# Minibinder design against a bacterial DUF6948 domain-containing protein

Target sequence: MIGKTCIIRTNSAGVFLGTVKERKGKEVLLTDARRIWYWDGAATLSQLANEGTSKPGNCKFPAPVAEVLLTEAIEIIPATEAAIASIAAVPAWKK

Starting binder: GLPPDAPLTDAELDRAIELMEAVEAGEPSENLLEALRLLERIRARRRAEGLPDDHPADAFYDFLRAQVRAQQ

Modelled complex:
Amino acid sequence: MIGKTCIIRTNSAGVFLGTVKERKGKEVLLTDARRIWYWDGAATLSQLANEGTSKPGNCKFPAPVAEVLLTEAIEIIPATEAAIASIAAVPAWKK
Amino acid sequence: GLPPDAPLTDAELDRAIELMEAVEAGEPSENLLEALRLLERIRARRRAEGLPDDHPADAFYDFLRAQVRAQQ
Repeated sequence: MIGKTCIIRTNSAGVFLGTVKERKGKEVLLTDARRIWYWDGAATLSQLANEGTSKPGNCKFPAPVAEVLLTEAIEIIPATEAAIASIAAVPAWKK
Repeated sequence: GLPPDAPLTDAELDRAIELMEAVEAGEPSENLLEALRLLERIRARRRAEGLPDDHPADAFYDFLRAQVRAQQ
């Protein structure tokens, strides 16, 4: 997993896409991390990780952050190149 | 026609999104409780259909439940 870009579901802090820099127990340090606040165009996080989104305009993904430490990851799913590109193309959600 | 407990509708999901945006903006606790009840109903229907807890509504529910516990 180290060095791979993954979708990470956390116990209570939501879902992220990011590059795994470090892992320790349930803790995951991500670089170039993007919160997946709300997604559409994929039935599951597995589909999102394999294919990306078919409805990028409906997704709500804030702008990326350089790093985030997630303290309770519950699943880590490596993303395909296609999914990474699809998610990166989603416009930044901001108010 | 469709059964009275039909699958998740676009209207229900849109309402959940609206409520979650209000909760994150710091709006009153009644939005938080309404959001929690809606998300519980959505989760219950999906489980009754045999679907996993892997929908955006489930991520909202996990987040919101943690917020309620932190306030207690």

Every structure and binding outcome here is a computational prediction, and none comes from an assay.

## Helices 2 and 3 and their connecting loop

Round 1 tries Glu49Leu in helix 2 of the binder, where the glutamate makes no steady contact with the target. This binder is predicted to bind more weakly than the parent sequence, here the starting design. It has no reliable docked position. The contacts don't explain this, though an exposed leucine may suit the helix end less well than a charged residue.

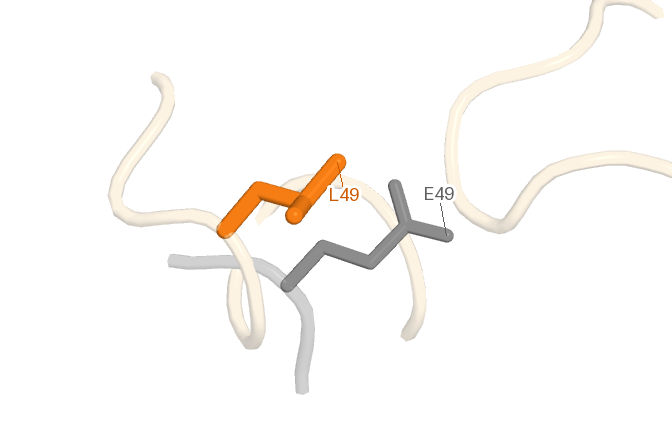
Glu49Leu, with the old side chain gray and the new one orange; target residues, blue in these close-ups, are too distant to appear here. In every panel, a dashed line is a polar contact in that particular model; the text counts only contacts that most of the models share.

Round 2, Phe63Ala, removes a helix 3 ring that only grazes the target's Ser12. The short version: likely much worse binding. The complex can no longer be modelled with confidence. So light a contact hardly accounts for that, and I suspect the ring supports the binder's own packing.

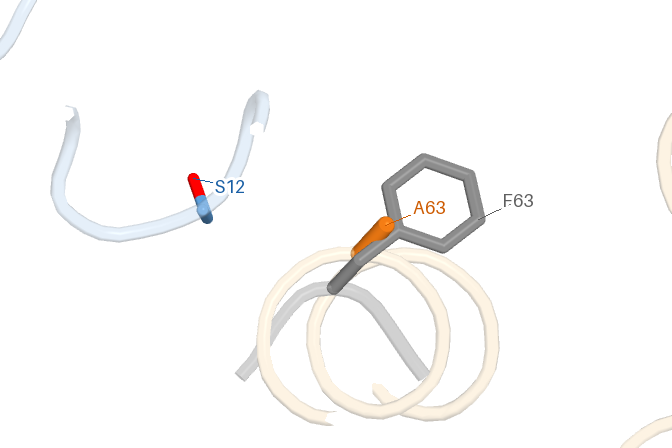
Phe63Ala beside the target's Ser12.

In round 3, Asp53Leu changes a loop residue that makes a backbone hydrogen bond with the target's Arg9. In simulations of the complex, the variant binds far less favorably than the parent sequence. Its placement becomes uncertain. Leucine keeps the backbone atoms, so the loss may lie in the loop's shape, which aspartate often stabilizes, or in the negative charge near the arginine.

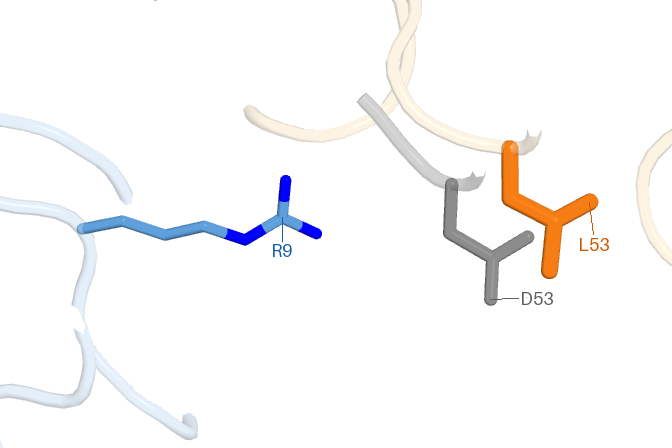
Asp53Leu with the target's Arg9.

## Contacts with the target's aromatic residues

Round 4 makes Glu21Gln in helix 1. The glutamate lies against the target's Trp37 and Trp93 and forms a salt bridge with its Lys60. The predicted effect on binding is negative. No dependable arrangement of the two chains emerges. Glutamine is nearly the same size and shape, which points to the missing charge, though not necessarily to that particular bridge.

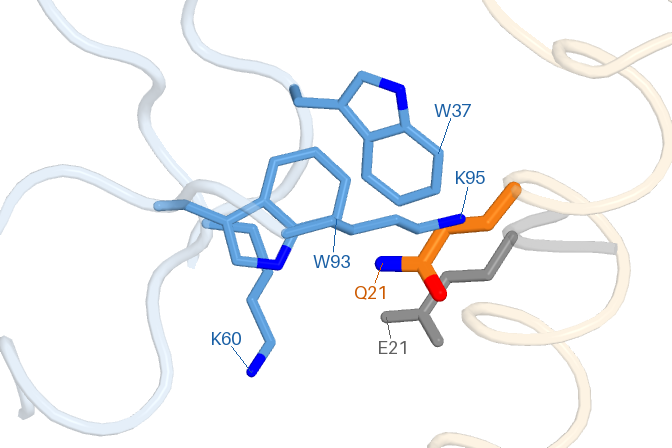
Glu21Gln among the target's Trp37, Lys60, Trp93 and Lys95.

Round 5 brings Pro56Ile to the start of helix 3, where the proline rests on the target's Tyr38 and Trp39. This binder is expected to bind much more weakly than the parent sequence. The model cannot settle on how it docks. Proline starts helices well and fits neatly against aromatic rings, and a branched isoleucine probably does neither job as well.

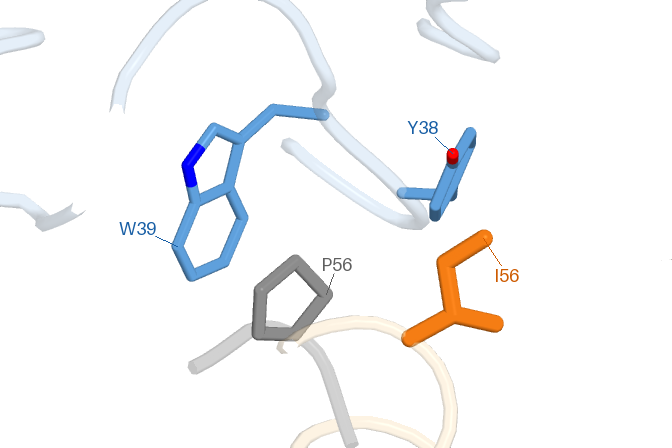
Pro56Ile next to the target's Tyr38 and Trp39.

## The N-terminal loop and helix 3

Round 6 tries Leu8Pro in the loop before helix 1, where the leucine has no lasting contact with the target. In short, binding is likely better, and this variant becomes the parent sequence. The proline makes no steady contact either, so the interface offers no direct explanation. It may stiffen the approach to helix 1.

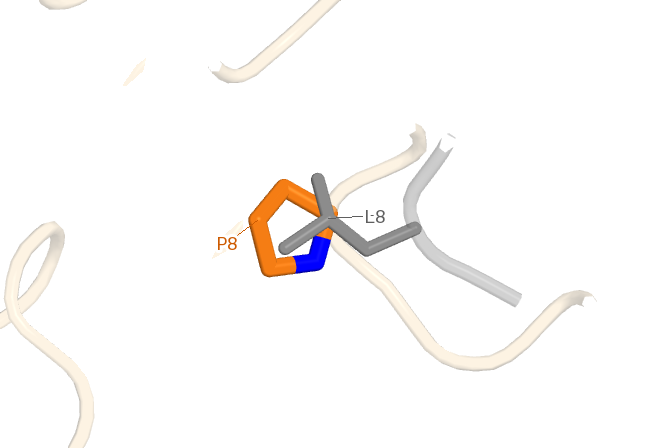
Leu8Pro, with no target residue near enough to draw.

In round 7, Asp62Tyr replaces a helix 3 aspartate that forms a salt bridge with the target's Arg9 in the starting complex. The simulated variant binds far less favorably than the parent sequence, which now carries Pro8. It finds no convincing docking geometry. Tyrosine removes the charge and adds a large ring, and either could disturb this polar contact.

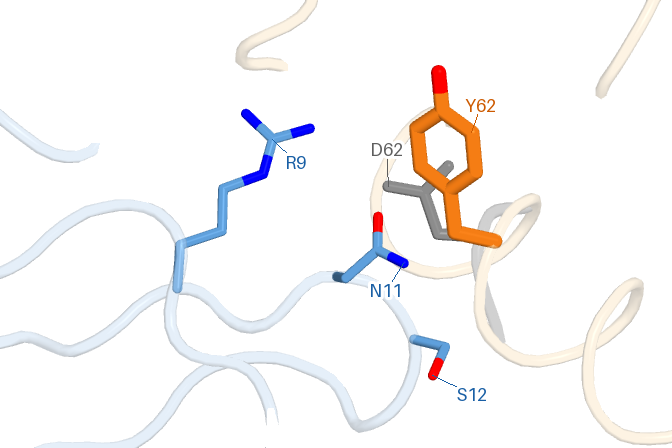
Asp62Tyr, laid onto the earlier design's pose, near the target's Arg9, Asn11 and Ser12.

Round 8, Asp58Gly, changes another helix 3 aspartate, one that just brushes the target's Arg9. The computed effect on binding is strongly negative. The binder's position is again poorly defined. Glycine tends to loosen helices, which may matter as much as losing an acid near the arginine.

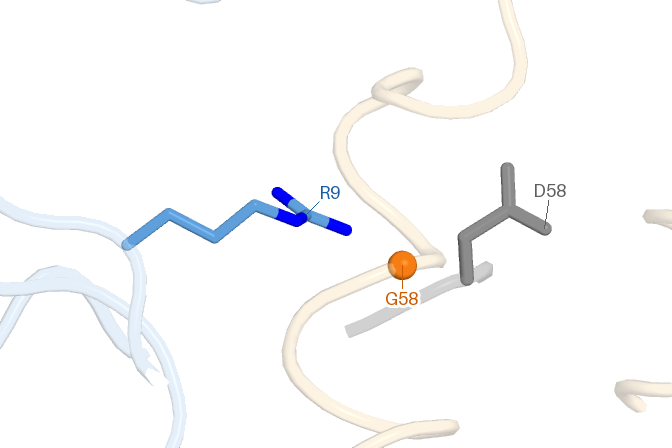
Asp58Gly with the target's Arg9.

## Helices 1 and 2

Round 9 makes Ala11Glu early in helix 1, at a residue with no regular partner on the target. This binder is predicted to bind about as strongly as the parent sequence, and the mutation is not kept. The glutamate also stays clear of the target, presumably facing solvent, where either side chain is comfortable.

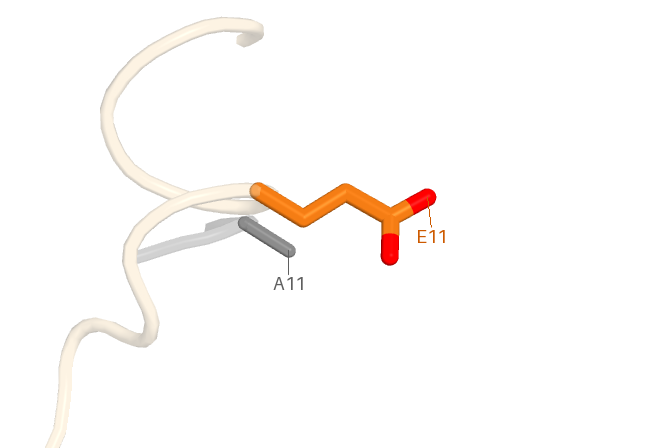
Ala11Glu, with no target residue within drawing range.

Round 10 tries Met20Gln, where the helix 1 methionine lies against the target's Trp37. The upshot is likely much worse binding. No trustworthy model of the complex results. Glutamine has a similar length, but its amide prefers water or hydrogen-bond partners, so this spot on the indole seems to need a nonpolar side chain.

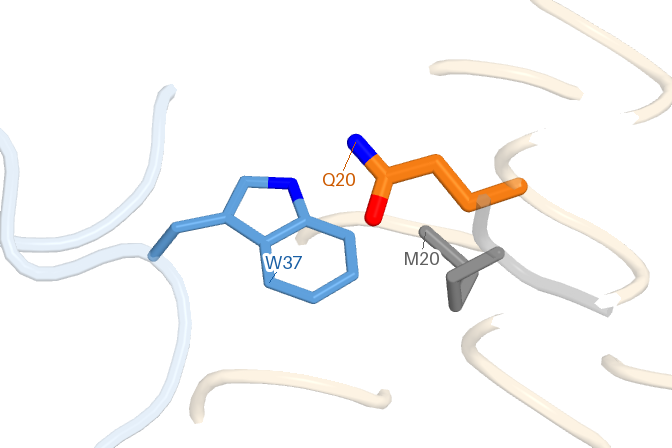
Met20Gln, laid onto the earlier design's pose, against the target's Trp37.

Round 11 introduces Leu39Phe in helix 2, where the leucine makes no steady contact with the target. In simulations, the variant binds far more favorably than the parent sequence and takes its place. Phe39 has no steady target contact either, but the binder shifts on the target. Its Pro8 now meets the target's Tyr38, while its Asp10 forms a salt bridge with the target's Lys60 and its Leu13 packs against that lysine.

In exchange, the binder's Ile17 leaves the target's Tyr38, its Glu21 gives up the bridge to Lys60, and its Glu24 loses a hydrogen bond to Trp37. My reading is that the larger ring adjusts the packing between the binder's helices, and so changes how helix 1 is presented.

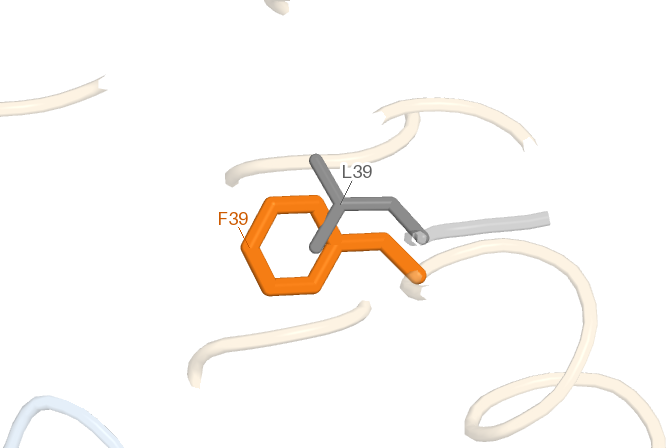
Leu39Phe, with the old binder laid onto the new pose and no target residue close enough to show.

## Helix 1 along the target's Trp37, Lys60 and Trp93

Round 12 makes Asp14Ile. In the parent sequence, now carrying Pro8 and Phe39, this aspartate forms a salt bridge with the target's Lys60 and both hydrogen-bonds to and packs against its Trp93. The modelled effect on binding is strongly negative. The variant cannot be placed with any certainty. Isoleucine can make neither polar interaction, and hydrophobic bulk is apparently no substitute.

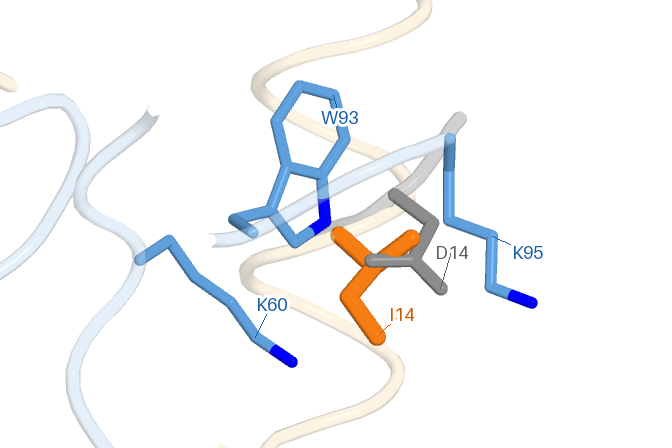
Asp14Ile, laid onto the earlier design's pose, near the target's Lys60, Trp93 and Lys95.

Round 13, Ile17Tyr, changes the residue nestled among the target's Trp37, Lys60 and Trp93. This binder is predicted to bind much more weakly than the parent sequence. Tyrosine still touches both tryptophans, but not the lysine. Three other binder contacts also go: Asp14's salt bridge to the target's Lys60, Glu21's packing on Trp37, and Glu24's salt bridge to Arg35. The longer side chain probably keeps helix 1 from seating properly.

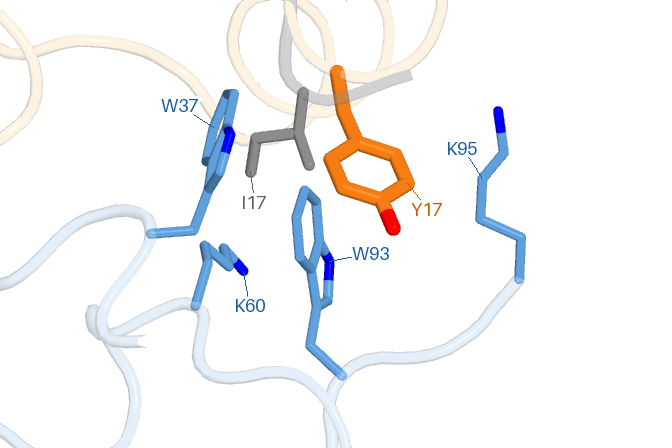
Ile17Tyr among the target's Trp37, Lys60, Trp93 and Lys95.

Round 14 tries Ile17Lys, replacing the same isoleucine between the target's two tryptophans and Lys60. Put briefly, binding is likely much worse. The new lysine reaches Trp37 and Trp93 but loses Lys60, and the same three neighboring contacts disappear. Charge repulsion may contribute, but neutral tyrosine causes the same losses, so a poor fit is the simpler explanation.

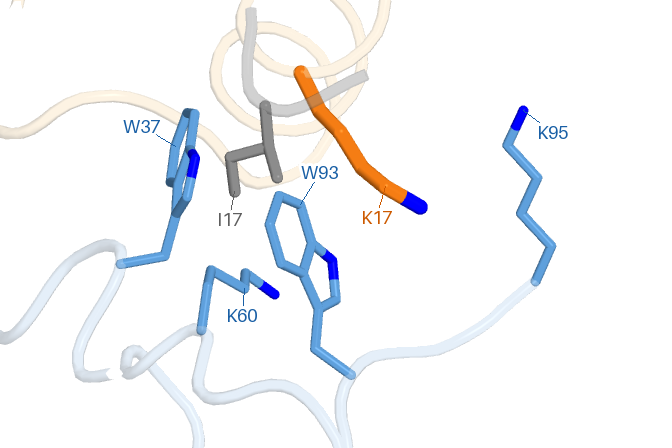
Ile17Lys with the target's Trp37, Lys60, Trp93 and Lys95.

Round 15 returns to the aspartate that engages the target's Lys60 and Trp93, with Asp14Ser. The simulated variant binds far less favorably than the parent sequence. Serine keeps only a glancing contact with Trp93, without the salt bridge or hydrogen bond. Since a small polar residue and a hydrophobic one both fare badly, the carboxylate itself seems to be what counts.

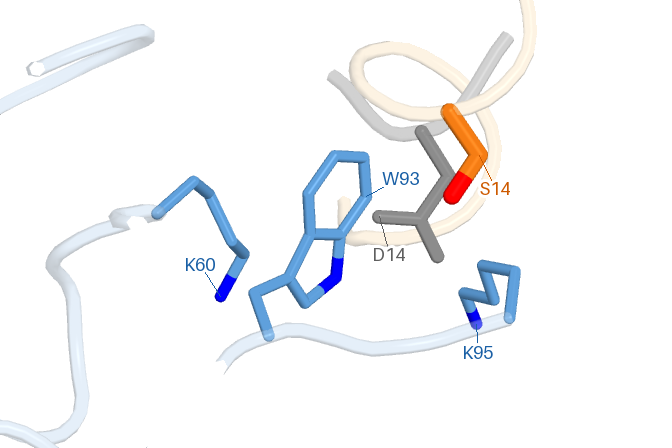
Asp14Ser beside the target's Lys60, Trp93 and Lys95.

Round 16 tests Glu21Gln in the current parent sequence, where the glutamate lies on the target's Trp37 and Trp93 with no salt bridge. The predicted effect on binding is negative. Glutamine retains both contacts, so they don't explain the drop. With the same outcome as in round 4, the acid may help through longer-range attraction to this basic patch of the target.

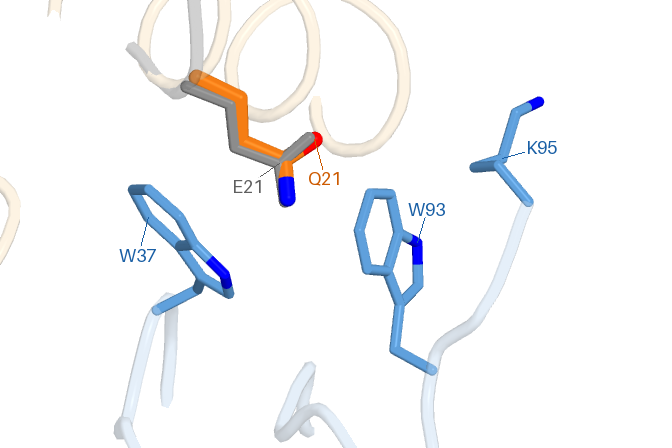
Glu21Gln near the target's Trp37, Trp93 and Lys95.

In round 17, Ile17Trp puts an indole in place of the isoleucine that touches the target's Trp37, Lys60 and Trp93. This binder is expected to bind much more weakly than the parent sequence. The new ring contacts the target's Arg35, Trp37, Pro62 and Trp93, and the binder's Phe39 now reaches Trp37. Yet the contact with Lys60 is gone, along with the same interactions of the binder's Asp14, Glu21 and Glu24. Extra packing apparently cannot repay what a long side chain disrupts here.

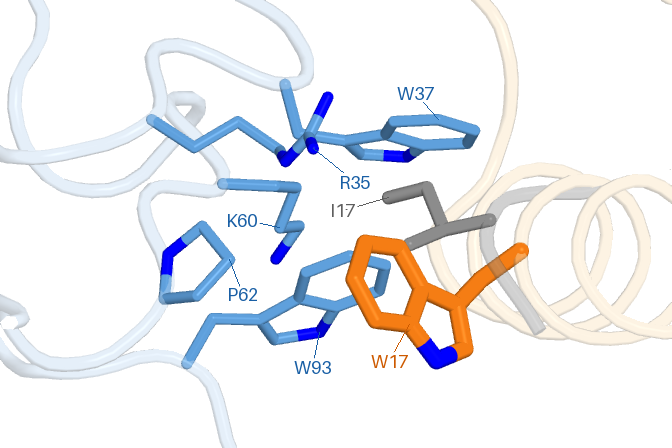
Ile17Trp surrounded by the target's Arg35, Trp37, Lys60, Pro62 and Trp93.

Round 18 makes Glu18Trp, where the helix 1 glutamate lies against the target's Lys95. The short version: likely much worse binding. No clear binding mode remains. Tryptophan may crowd this edge of the interface, and it removes an acid from beside a lysine; this mutation cannot separate the two effects.

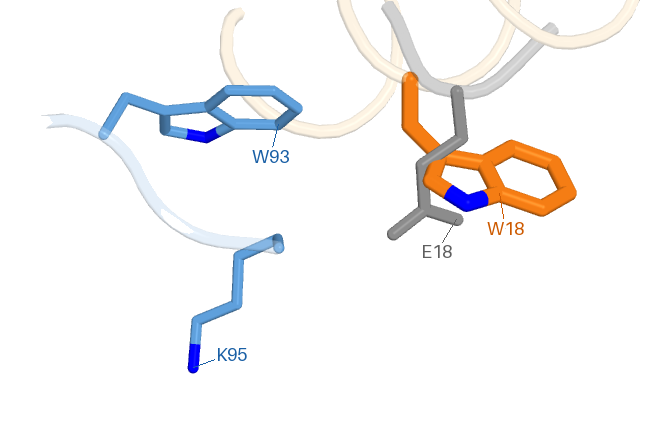
Glu18Trp, laid onto the earlier design's pose, by the target's Trp93 and Lys95.

## The assembled interface

The best design is Leu8Pro + Leu39Phe, which has a confidently modelled interface and is predicted to bind far better than the starting binder.

Final binder: GLPPDAPPTDAELDRAIELMEAVEAGEPSENLLEALRLFERIRARRRAEGLPDDHPADAFYDFLRAQVRAQQ

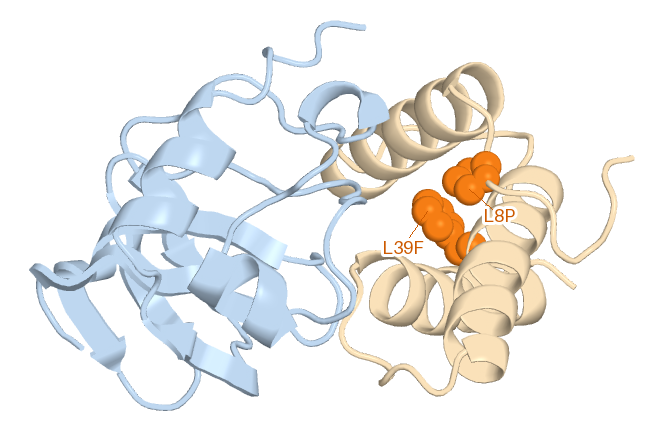
The whole final complex, with the target pale blue, the binder pale orange and the mutated side chains, Pro8 and Phe39, as orange spheres.

The predictions favor nonpolar side chains over the target's aromatic patch. The binder's Ile17 and Met20 cover the target's Trp37, with a compact branched residue preferred at 17. Binder Pro56 fits against the target's Val15, Ile36, Trp37 and Trp39. Binder Leu13, Ile42 and His55 join Pro8 on the target's Tyr38, and Phe60 adds to the packing on Trp37, although positions 13, 42, 55 and 60 are untested.

Around that patch, the models favor acids facing the target's basic residues: Asp14 at Lys60 and Trp93, Glu18 at Lys95, and Glu21 nearby. The binder's Asp10 and Glu24, also untested, add salt bridges to the target's Lys60 and Arg35. Binder Asp53, Asp58, Asp62 and Phe63 look worth keeping, as does Glu49, but these are tested only before the pose shifts, and the target's Arg9 has no steady partner in the final complex.

The predictions argue against long or bulky residues at binder position 17, a polar amide at 20, replacing Pro56, and neutralizing the acids at 14, 18 and 21. They favor Pro8 and Phe39, both of which appear to help at least partly by shaping the binder itself.